# Fitting a minibinder to the phage tail assembly chaperone TAC

The site on TAC, a phage tail assembly chaperone protein, poses a problem of mixed chemistry. Leucines, methionines and phenylalanines lie close to charged side chains, so a binder must cover oily surface without stranding the polar groups beside it.

Target sequence: MADVTGALHHDFGGKTYTLRLTLGGISKLQGKYGNDLGGLLDGGIEGVPPFGMMIDIIAAALEKGERISADDAADLADDMLTADRSIMEKVMKAAFPDQVGNAQAPKAKT

Starting binder, 89 residues: SPEYYEVEFYDAVLGRPRRMRIPAAASKLMILLFIMAIAYSMPEKGRRELLRRSREVYDAYKRGELSAEEFKRRLLEVLRDMFRMREVR

Co-folded model of the target and the binder:
């Protein structure tokens, strides 16, 4: 289930894991795929999607949410994605909630 | 201007259409991540087409043909062309 803290709490294998795609996780992806993340698009035209890219994204979220090593996060991300490819969208939804507190100034100035 | 764009696409894991909200203030980096999230939820044919069209826009950007603002706008146009998309205040 999604929560209000910007993390996804995902049940897998009888345990609940915390996945949080943070600015630090995004920075790690930029180191691998370019500052504009254009490298993520490389696999789209020629067939099977590059599961390594999907694993990297989920692993970055697990590293921060579970405070585990990069290698452990990658292994777990592989297992999670194999079982449920929708986890990618859930992580993004949790990381980028609707904007909060953007009250219109004229209506909010009472 | 809108707070977000709402994109409806077929979710192959759920076996039905689903909606995703993309903040209108999202950077081009965030837009790419949202495109990846949509693409890998979709059946293979739609996924390949979404990524192909997104790559064409990216290549034009890398060639210097698009500003950063135009790159973001063109990516959103791919979504608008392929999916039912509406602006939400």
């Amino acid at each position: 289930m999604a929560d209000v803290t910007g993390a996804l709490h995902h049940d897998f294998g009888g345990k609940t894991y915390t996945l949080r795609l943070t600015l630090g996780g995004i920075s790690k992806l930029q180191g691998k795929y370019g500052n504009d993340l254009g490298g993520l698009l490389d696999g789209g035209i020629e067939g099977v999607p590059p599961f390594g890219m999907m694993i990297d994204i989920i692993a970055a979220a697990l590293e921060k949410g579970e405070r585990i090593s990069a290698d452990d996060a990658a292994d777990l991300a592989d297992d999670m994605l194999t079982a449920d490819r929708s986890i990618m969208e859930k992580v993004m939804k949790a990381a980028f909630p609707d904007q909060v507190g953007n009250a219109q100034a004229p209506k909010a100035k009472t | 201007s809108p707070e977000y764009y709402e994109v409806e696409f077929y979710d192959a894991v759920l076996g039905r259409p689903r909606r995703m909200r993309i903040p209108a203030a999202a950077s081009k980096l965030m837009i790419l991540l949202f495109i990846m999230a949509i693409a890998y939820s979709m059946p293979e044919k739609g996924r390949r087409e979404l990524l192909r069209r997104s790559r064409e826009v990216y290549d034009a950007y890398k060639r210097g043909e698009l500003s950063a603002e135009e790159f973001k706008r063109r990516l959103l146009e791919v979504l608008r062309d392929m999916f039912r998309m509406r602006e939400v205040r």

The binder lays its first helix along the target's hydrophobic residues, flanked by its second helix and a pair of strands. Each trial makes one or two replacements in the baseline, the best design so far. All structures and binding effects here are computed rather than measured.

## Trial 1: E3T and Y58E

The E3T/Y58E variant is predicted to bind less strongly, and the baseline stays. Binder Y58, in helix 2, hydrogen-bonds to target D36 and rests against G38 and L41, while strand residue E3 only grazes the target. The variant has no reliable pose. Trading a ring for a negative charge near D36 is a plausible cause, though the replacements are not tested separately.

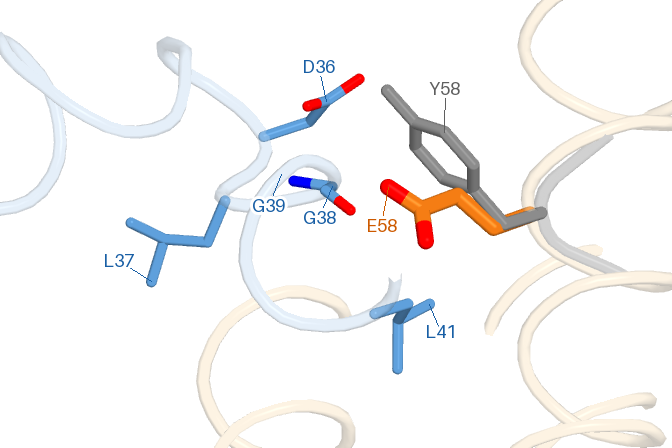
Y58E overlaid on the earlier pose near target D36, G38 and L41, with the old side chain gray, the new one orange and target residues blue. Here and below, any dashes link polar atoms that lie close in one sampled model; the text counts only contacts that most of the models share.

## Trial 2: V13A

Should the binder carry V13A, its predicted affinity falls, so valine stays. This loop residue only brushes target R85, yet the alanine variant cannot be placed confidently. So light a contact does not explain the loss.

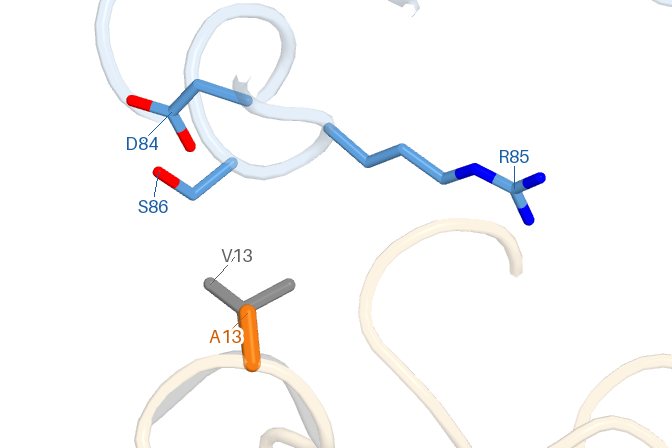
V13A overlaid on the earlier pose, beside target D84, R85 and S86.

## Trial 3: Y40F and S41T

Y40F with S41T gives a better predicted binder, and both enter the baseline. In helix 1, binder Y40 lies against target P49, P50 and M54. Phenylalanine keeps these, adds F51, L81 and R85, and makes a backbone hydrogen bond with R85. T41 grazes R85, where serine had no steady partner. Shedding the hydroxyl may suit this oily patch, but the credit belongs to the pair.

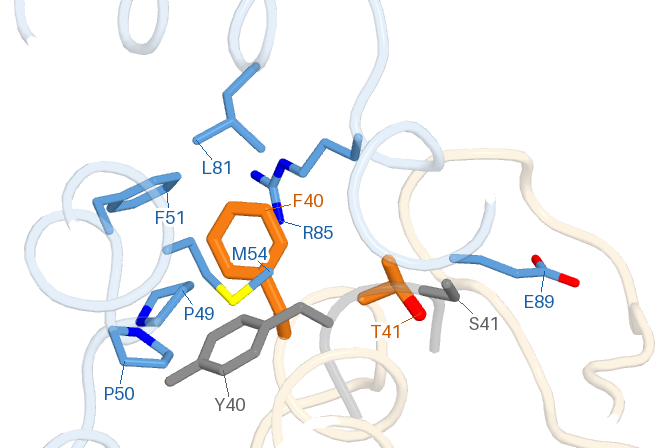
Y40F and S41T with target P49, P50, F51, M54, L81 and R85.

## Trial 4: M30W and L33E

The M30W/L33E variant is expected to bind far less strongly and is dropped. Both positions sit in helix 1, with M30 against target F96 and L33 among target L37, I57, M88 and M92. No dependable pose remains. Burying a carboxylate is costly and tryptophan may be too bulky, so either could be responsible.

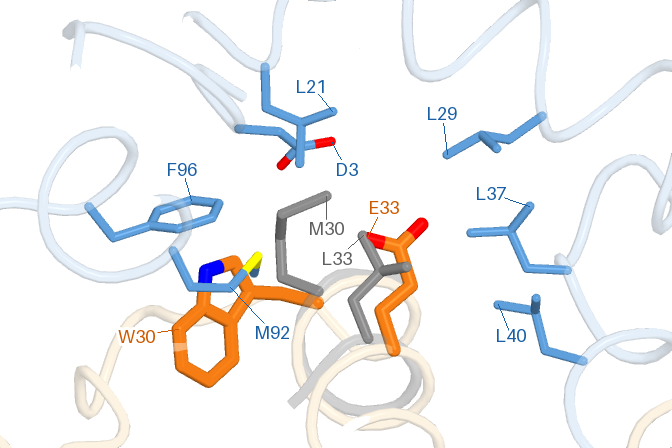
M30W and L33E overlaid on the earlier pose, near target L37, M92 and F96.

## Trial 5: D11N

With D11N, predicted affinity rises, and the baseline takes it up. Binder D11, in strand 1, has no steady partner, whereas asparagine hydrogen-bonds to target E89. The pose shifts, bringing binder F9, V13 and L14 against target E89, S86 and K90, at the cost of some helix 1 contacts. A neutral hydrogen-bond donor presumably approaches glutamate more easily than another acid can.

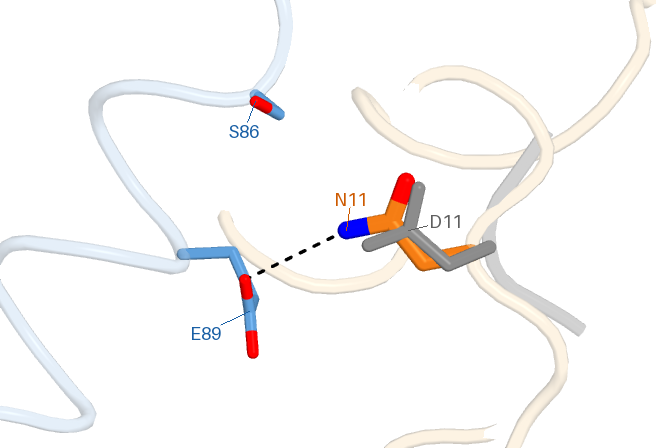
D11N near target S86 and E89, with the old binder overlaid on the new pose.

## Trial 6: M20L

M20L is computed to improve on the baseline and is carried forward. In strand 2, methionine touches target E89, while leucine also reaches M92 and K93. Its compact, branched shape seems to fit between the target's methionine and the carbon stems of those charged residues.

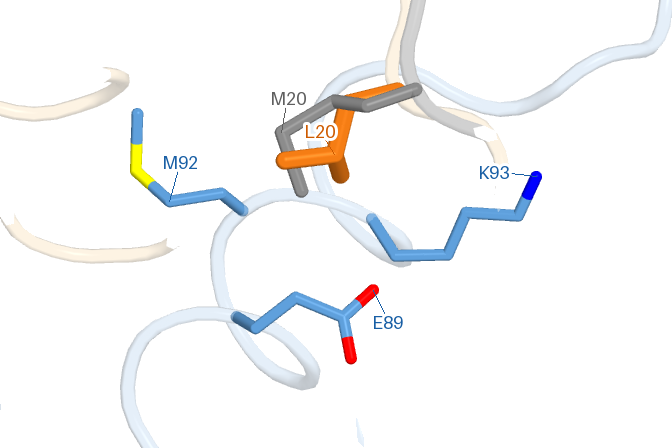
M20L with target E89, M92 and K93.

## Trial 7: E3S and R55K

The E3S/R55K variant is predicted to bind about as strongly, so the baseline stands. In helix 2, lysine preserves binder R55's salt bridge to target D42 and its contact with L41, and adds I45. Position 3 loses only a glancing touch on target K109. Either positive side chain appears to serve D42.

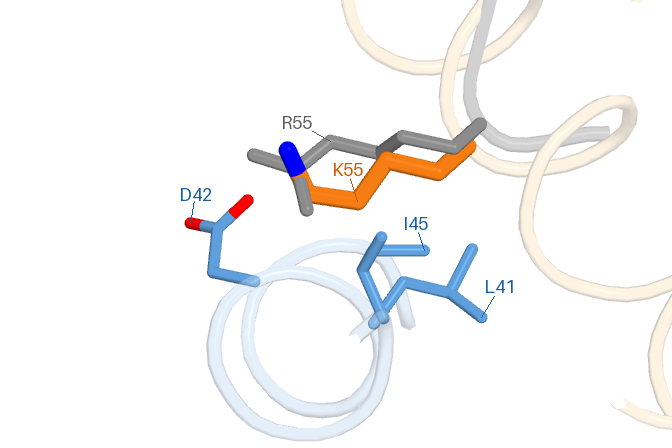
R55K with target L41, D42 and I45.

## Trial 8: L33M

Should the binder carry L33M, its modelled affinity rises, and this becomes the baseline. Binder L33 now touches target I57 and M88. Methionine retains both and extends to L21 and M92. A longer, flexible chain probably fills this hydrophobic hollow more completely.

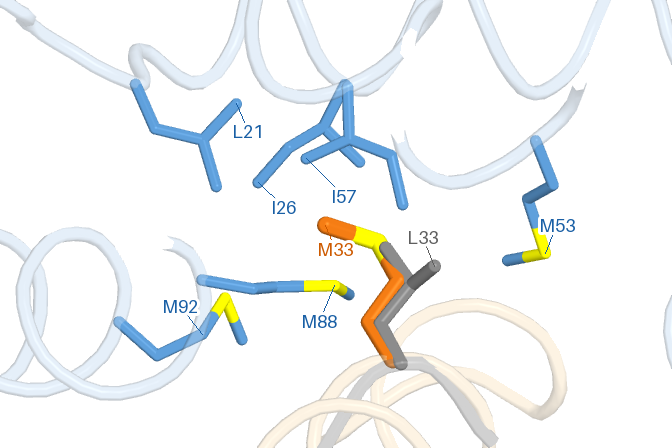
L33M with target L21, I57, M88 and M92.

## Trial 9: R18V and M36P

R18V with M36P makes a far poorer predicted binder, and neither is kept. In strand 2, valine gives up binder R18's salt bridge to target E89. In helix 1, proline exchanges M36's contacts with target P50, M54 and M88 for L40. The binder's N11 hydrogen bond also disappears. Proline lacks the backbone NH a helix needs, which may compound these losses.

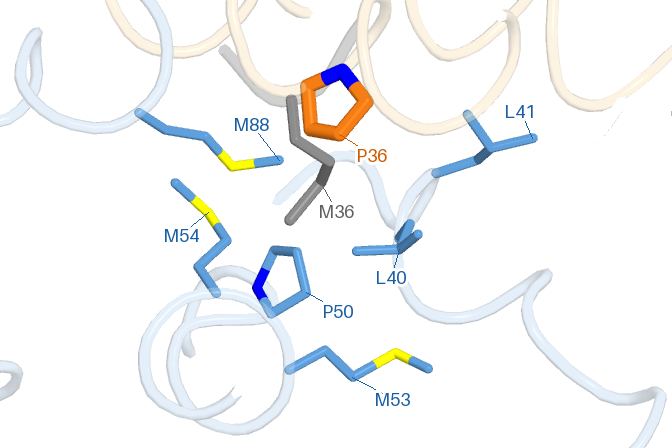
M36P with target L40, P50, M54 and M88.

## Trial 10: L14E and K28P

The L14E/K28P variant is expected to bind less strongly and is set aside. Binder loop residue L14 leans on target K90. Glutamate forms a salt bridge there but also approaches the like charge of E89. Proline removes K28's faint contact with target L37 and may disturb the start of helix 1. A new salt bridge does not guarantee a net gain.

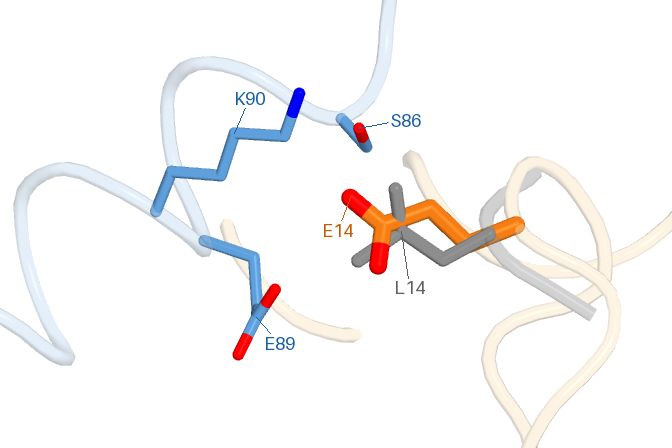
L14E with target S86, E89 and K90.

## Trial 11: V13T and A37P

With V13T and A37P, predicted affinity drops sharply, and the baseline is unchanged. Binder V13 rests on target R85 and S86, and A37 nestles against M88, E89 and M92. The variant yields no trustworthy pose. A proline in the middle of helix 1 is the likelier culprit, though the more polar threonine may contribute.

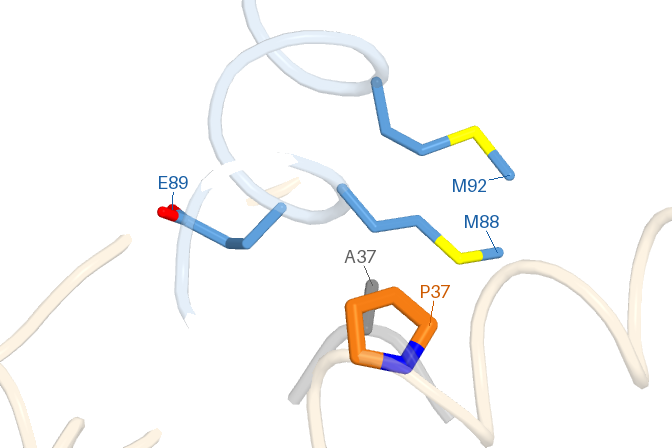
A37P with target M88, E89 and M92.

## Trial 12: M30Y

M30Y is computed to fall far below the baseline, so methionine stays. Binder M30 touches target I26 and F96. Tyrosine keeps F96, loses I26, and both contacts M92 and hydrogen-bonds to its backbone. The pose shifts, breaking binder R19's backbone bond with target K93 and L14's contact with K90. As the earlier tryptophan variant also suggests, a large ring may not fit here.

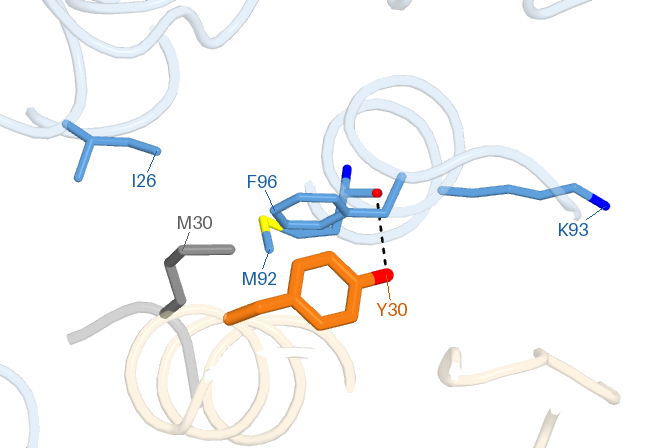
M30Y with target I26, M92, K93 and F96.

## Trial 13: R21K and R48Q

The R21K/R48Q variant is predicted to bind about equally well and is not adopted. In strand 2, binder R21 hydrogen-bonds to the backbone of target D98, while lysine bonds to that of P97. In helix 2, glutamine loses R48's light touch on target E46 and G47. These peripheral contacts seem to matter little.

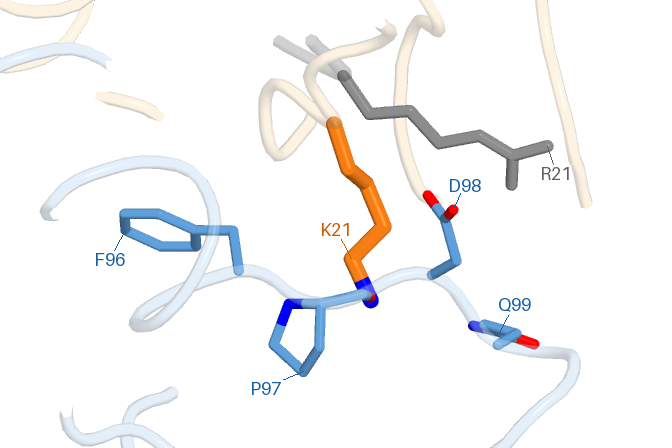
R21K with target F96, P97, D98 and Q99.

## Trial 14: F40M and A68D

Should the binder carry F40M and A68D, its computed affinity rises, and both join the baseline. Methionine keeps target P49, M54 and the backbone bond with R85, while trading contact with P50 for packing against R85. Position 68, in helix 3, has no steady target contact either way. Binder K28 gains a hydrogen bond to target N35. Methionine's flexibility may help, but its effect is not isolated.

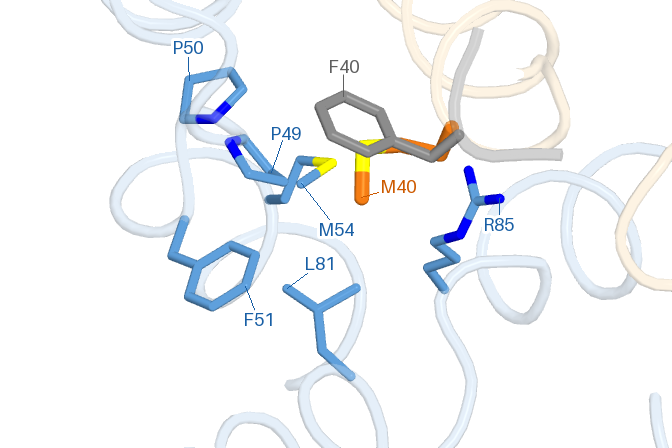
F40M with target P49, P50, M54 and R85.

## Trial 15: R21I

R21I is predicted to be on par with the baseline, which keeps arginine. Isoleucine loses the hydrogen bond to target D98's backbone but lies against F96 and D98. Together with the lysine variant, this suggests that binder position 21 needs neither a charge nor that bond.

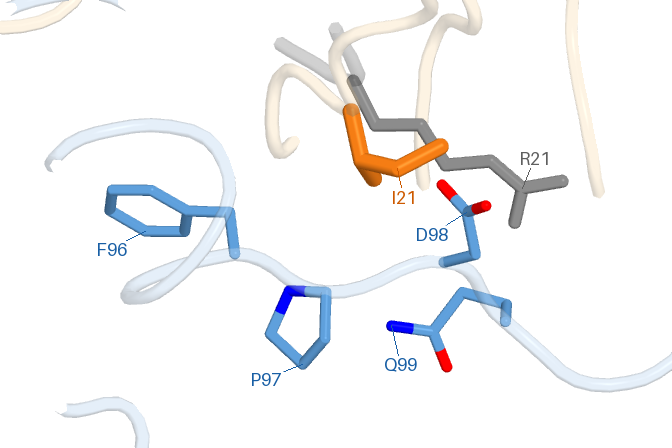
R21I with target F96, P97 and D98.

## Trial 16: L20Y

The L20Y variant is expected to bind much less strongly and is discarded. Tyrosine hydrogen-bonds to target E89 and keeps K93, but loses leucine's contact with M92. Binder M30 also leaves target I26, and the K28 bond to N35 breaks. The ring is probably too large for a space that accepts methionine and favors leucine.

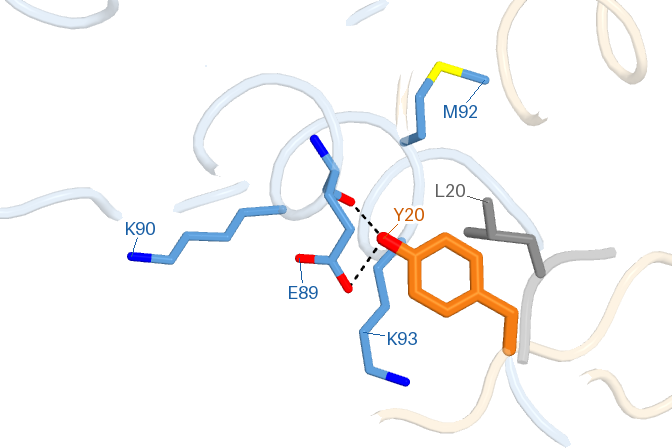
L20Y with target E89, M92 and K93.

## Trial 17: L51A

With L51A, predicted affinity holds steady, and the baseline remains. In helix 2, leucine touches target G44, while alanine touches I45. Target L41 loses binder S54 but gains R55. This small rearrangement may compensate for the missing bulk.

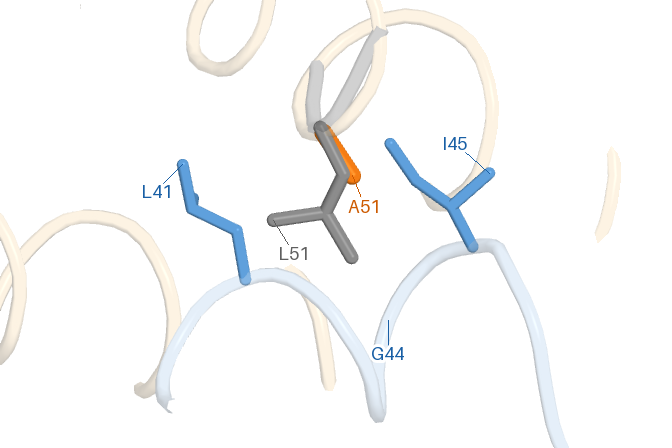
L51A with target L41, G44 and I45.

## Trial 18: S54D

S54D gives a far poorer predicted binder, so serine stays. Binder S54, in helix 2, sits against target L41, and the aspartate variant has no convincing pose. A charge pressed against leucine, with acidic D42 next along the target chain, would plausibly be costly.

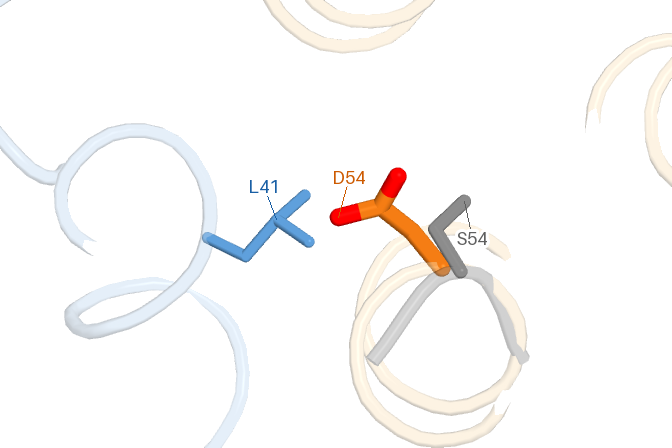
S54D overlaid on the earlier pose, beside target L41.

## Trial 19: F9Y

The F9Y variant is predicted to bind about as strongly and is not retained. In strand 1, tyrosine keeps phenylalanine's contact with target E89 and adds a hydrogen bond to it. However, binder N11 loses its own bond to E89, so one donor seems simply to displace another.

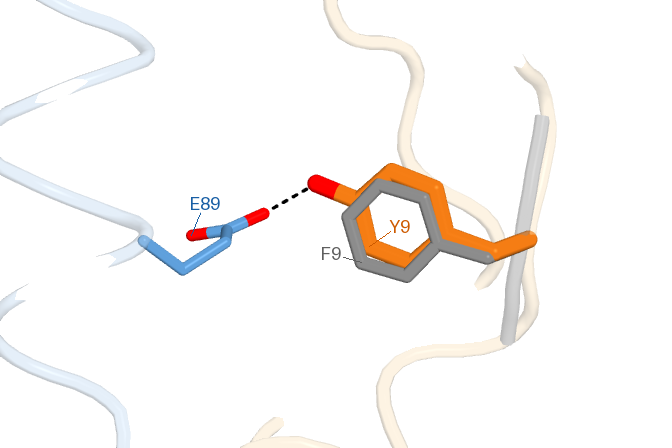
F9Y with target E89.

## The final design

The best design overall comes from trial 14 and carries D11N, M20L, L33M, Y40M, S41T and A68D. It is predicted to bind far better than the starting binder, with a confidently modelled interface.

Final sequence: SPEYYEVEFYNAVLGRPRRLRIPAAASKLMILMFIMAIAMTMPEKGRRELLRRSREVYDAYKRGELSDEEFKRRLLEVLRDMFRMREVR

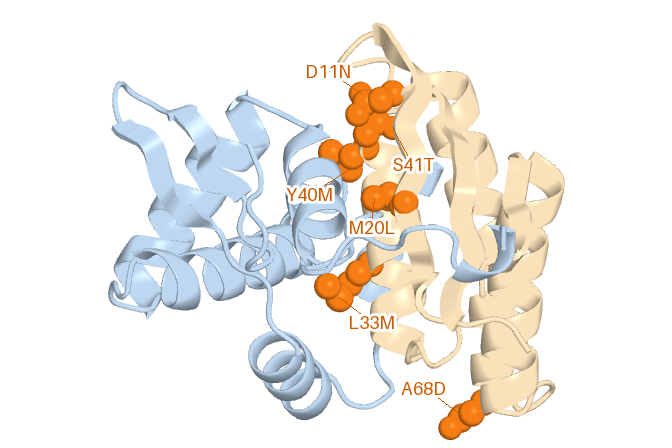
The final complex, with the target pale blue, the binder pale orange and side chains that differ from the start as orange spheres.

## What this target wants from a binder

The predictions favor an unbroken first helix with flexible hydrophobic side chains. Methionines at binder positions 30, 33, 36 and 40 cover target I26, F96, I57, M88, M92 and M54, with alanine at 37 close against M88. The evidence for methionine is clearest at 30 and 33.

Around target E89, they favor neutral asparagine at binder position 11 and compact leucine at 20, alongside the R18 salt bridge, with valine at loop position 13. In helix 2, the favored design has serine at 54 and tyrosine at 58 against target L41, and a positive residue at 55 for D42. Binder positions 9, 21 and 51 tolerate the alternatives tried.

The predictions argue against large rings at binder positions 20 and 30 and aspartate at 11 or 54. Paired replacements also caution, less conclusively, against glutamate at 14, 33 or 58 and proline in helix 1. An added hydrogen bond is favored only when the surrounding fit survives it.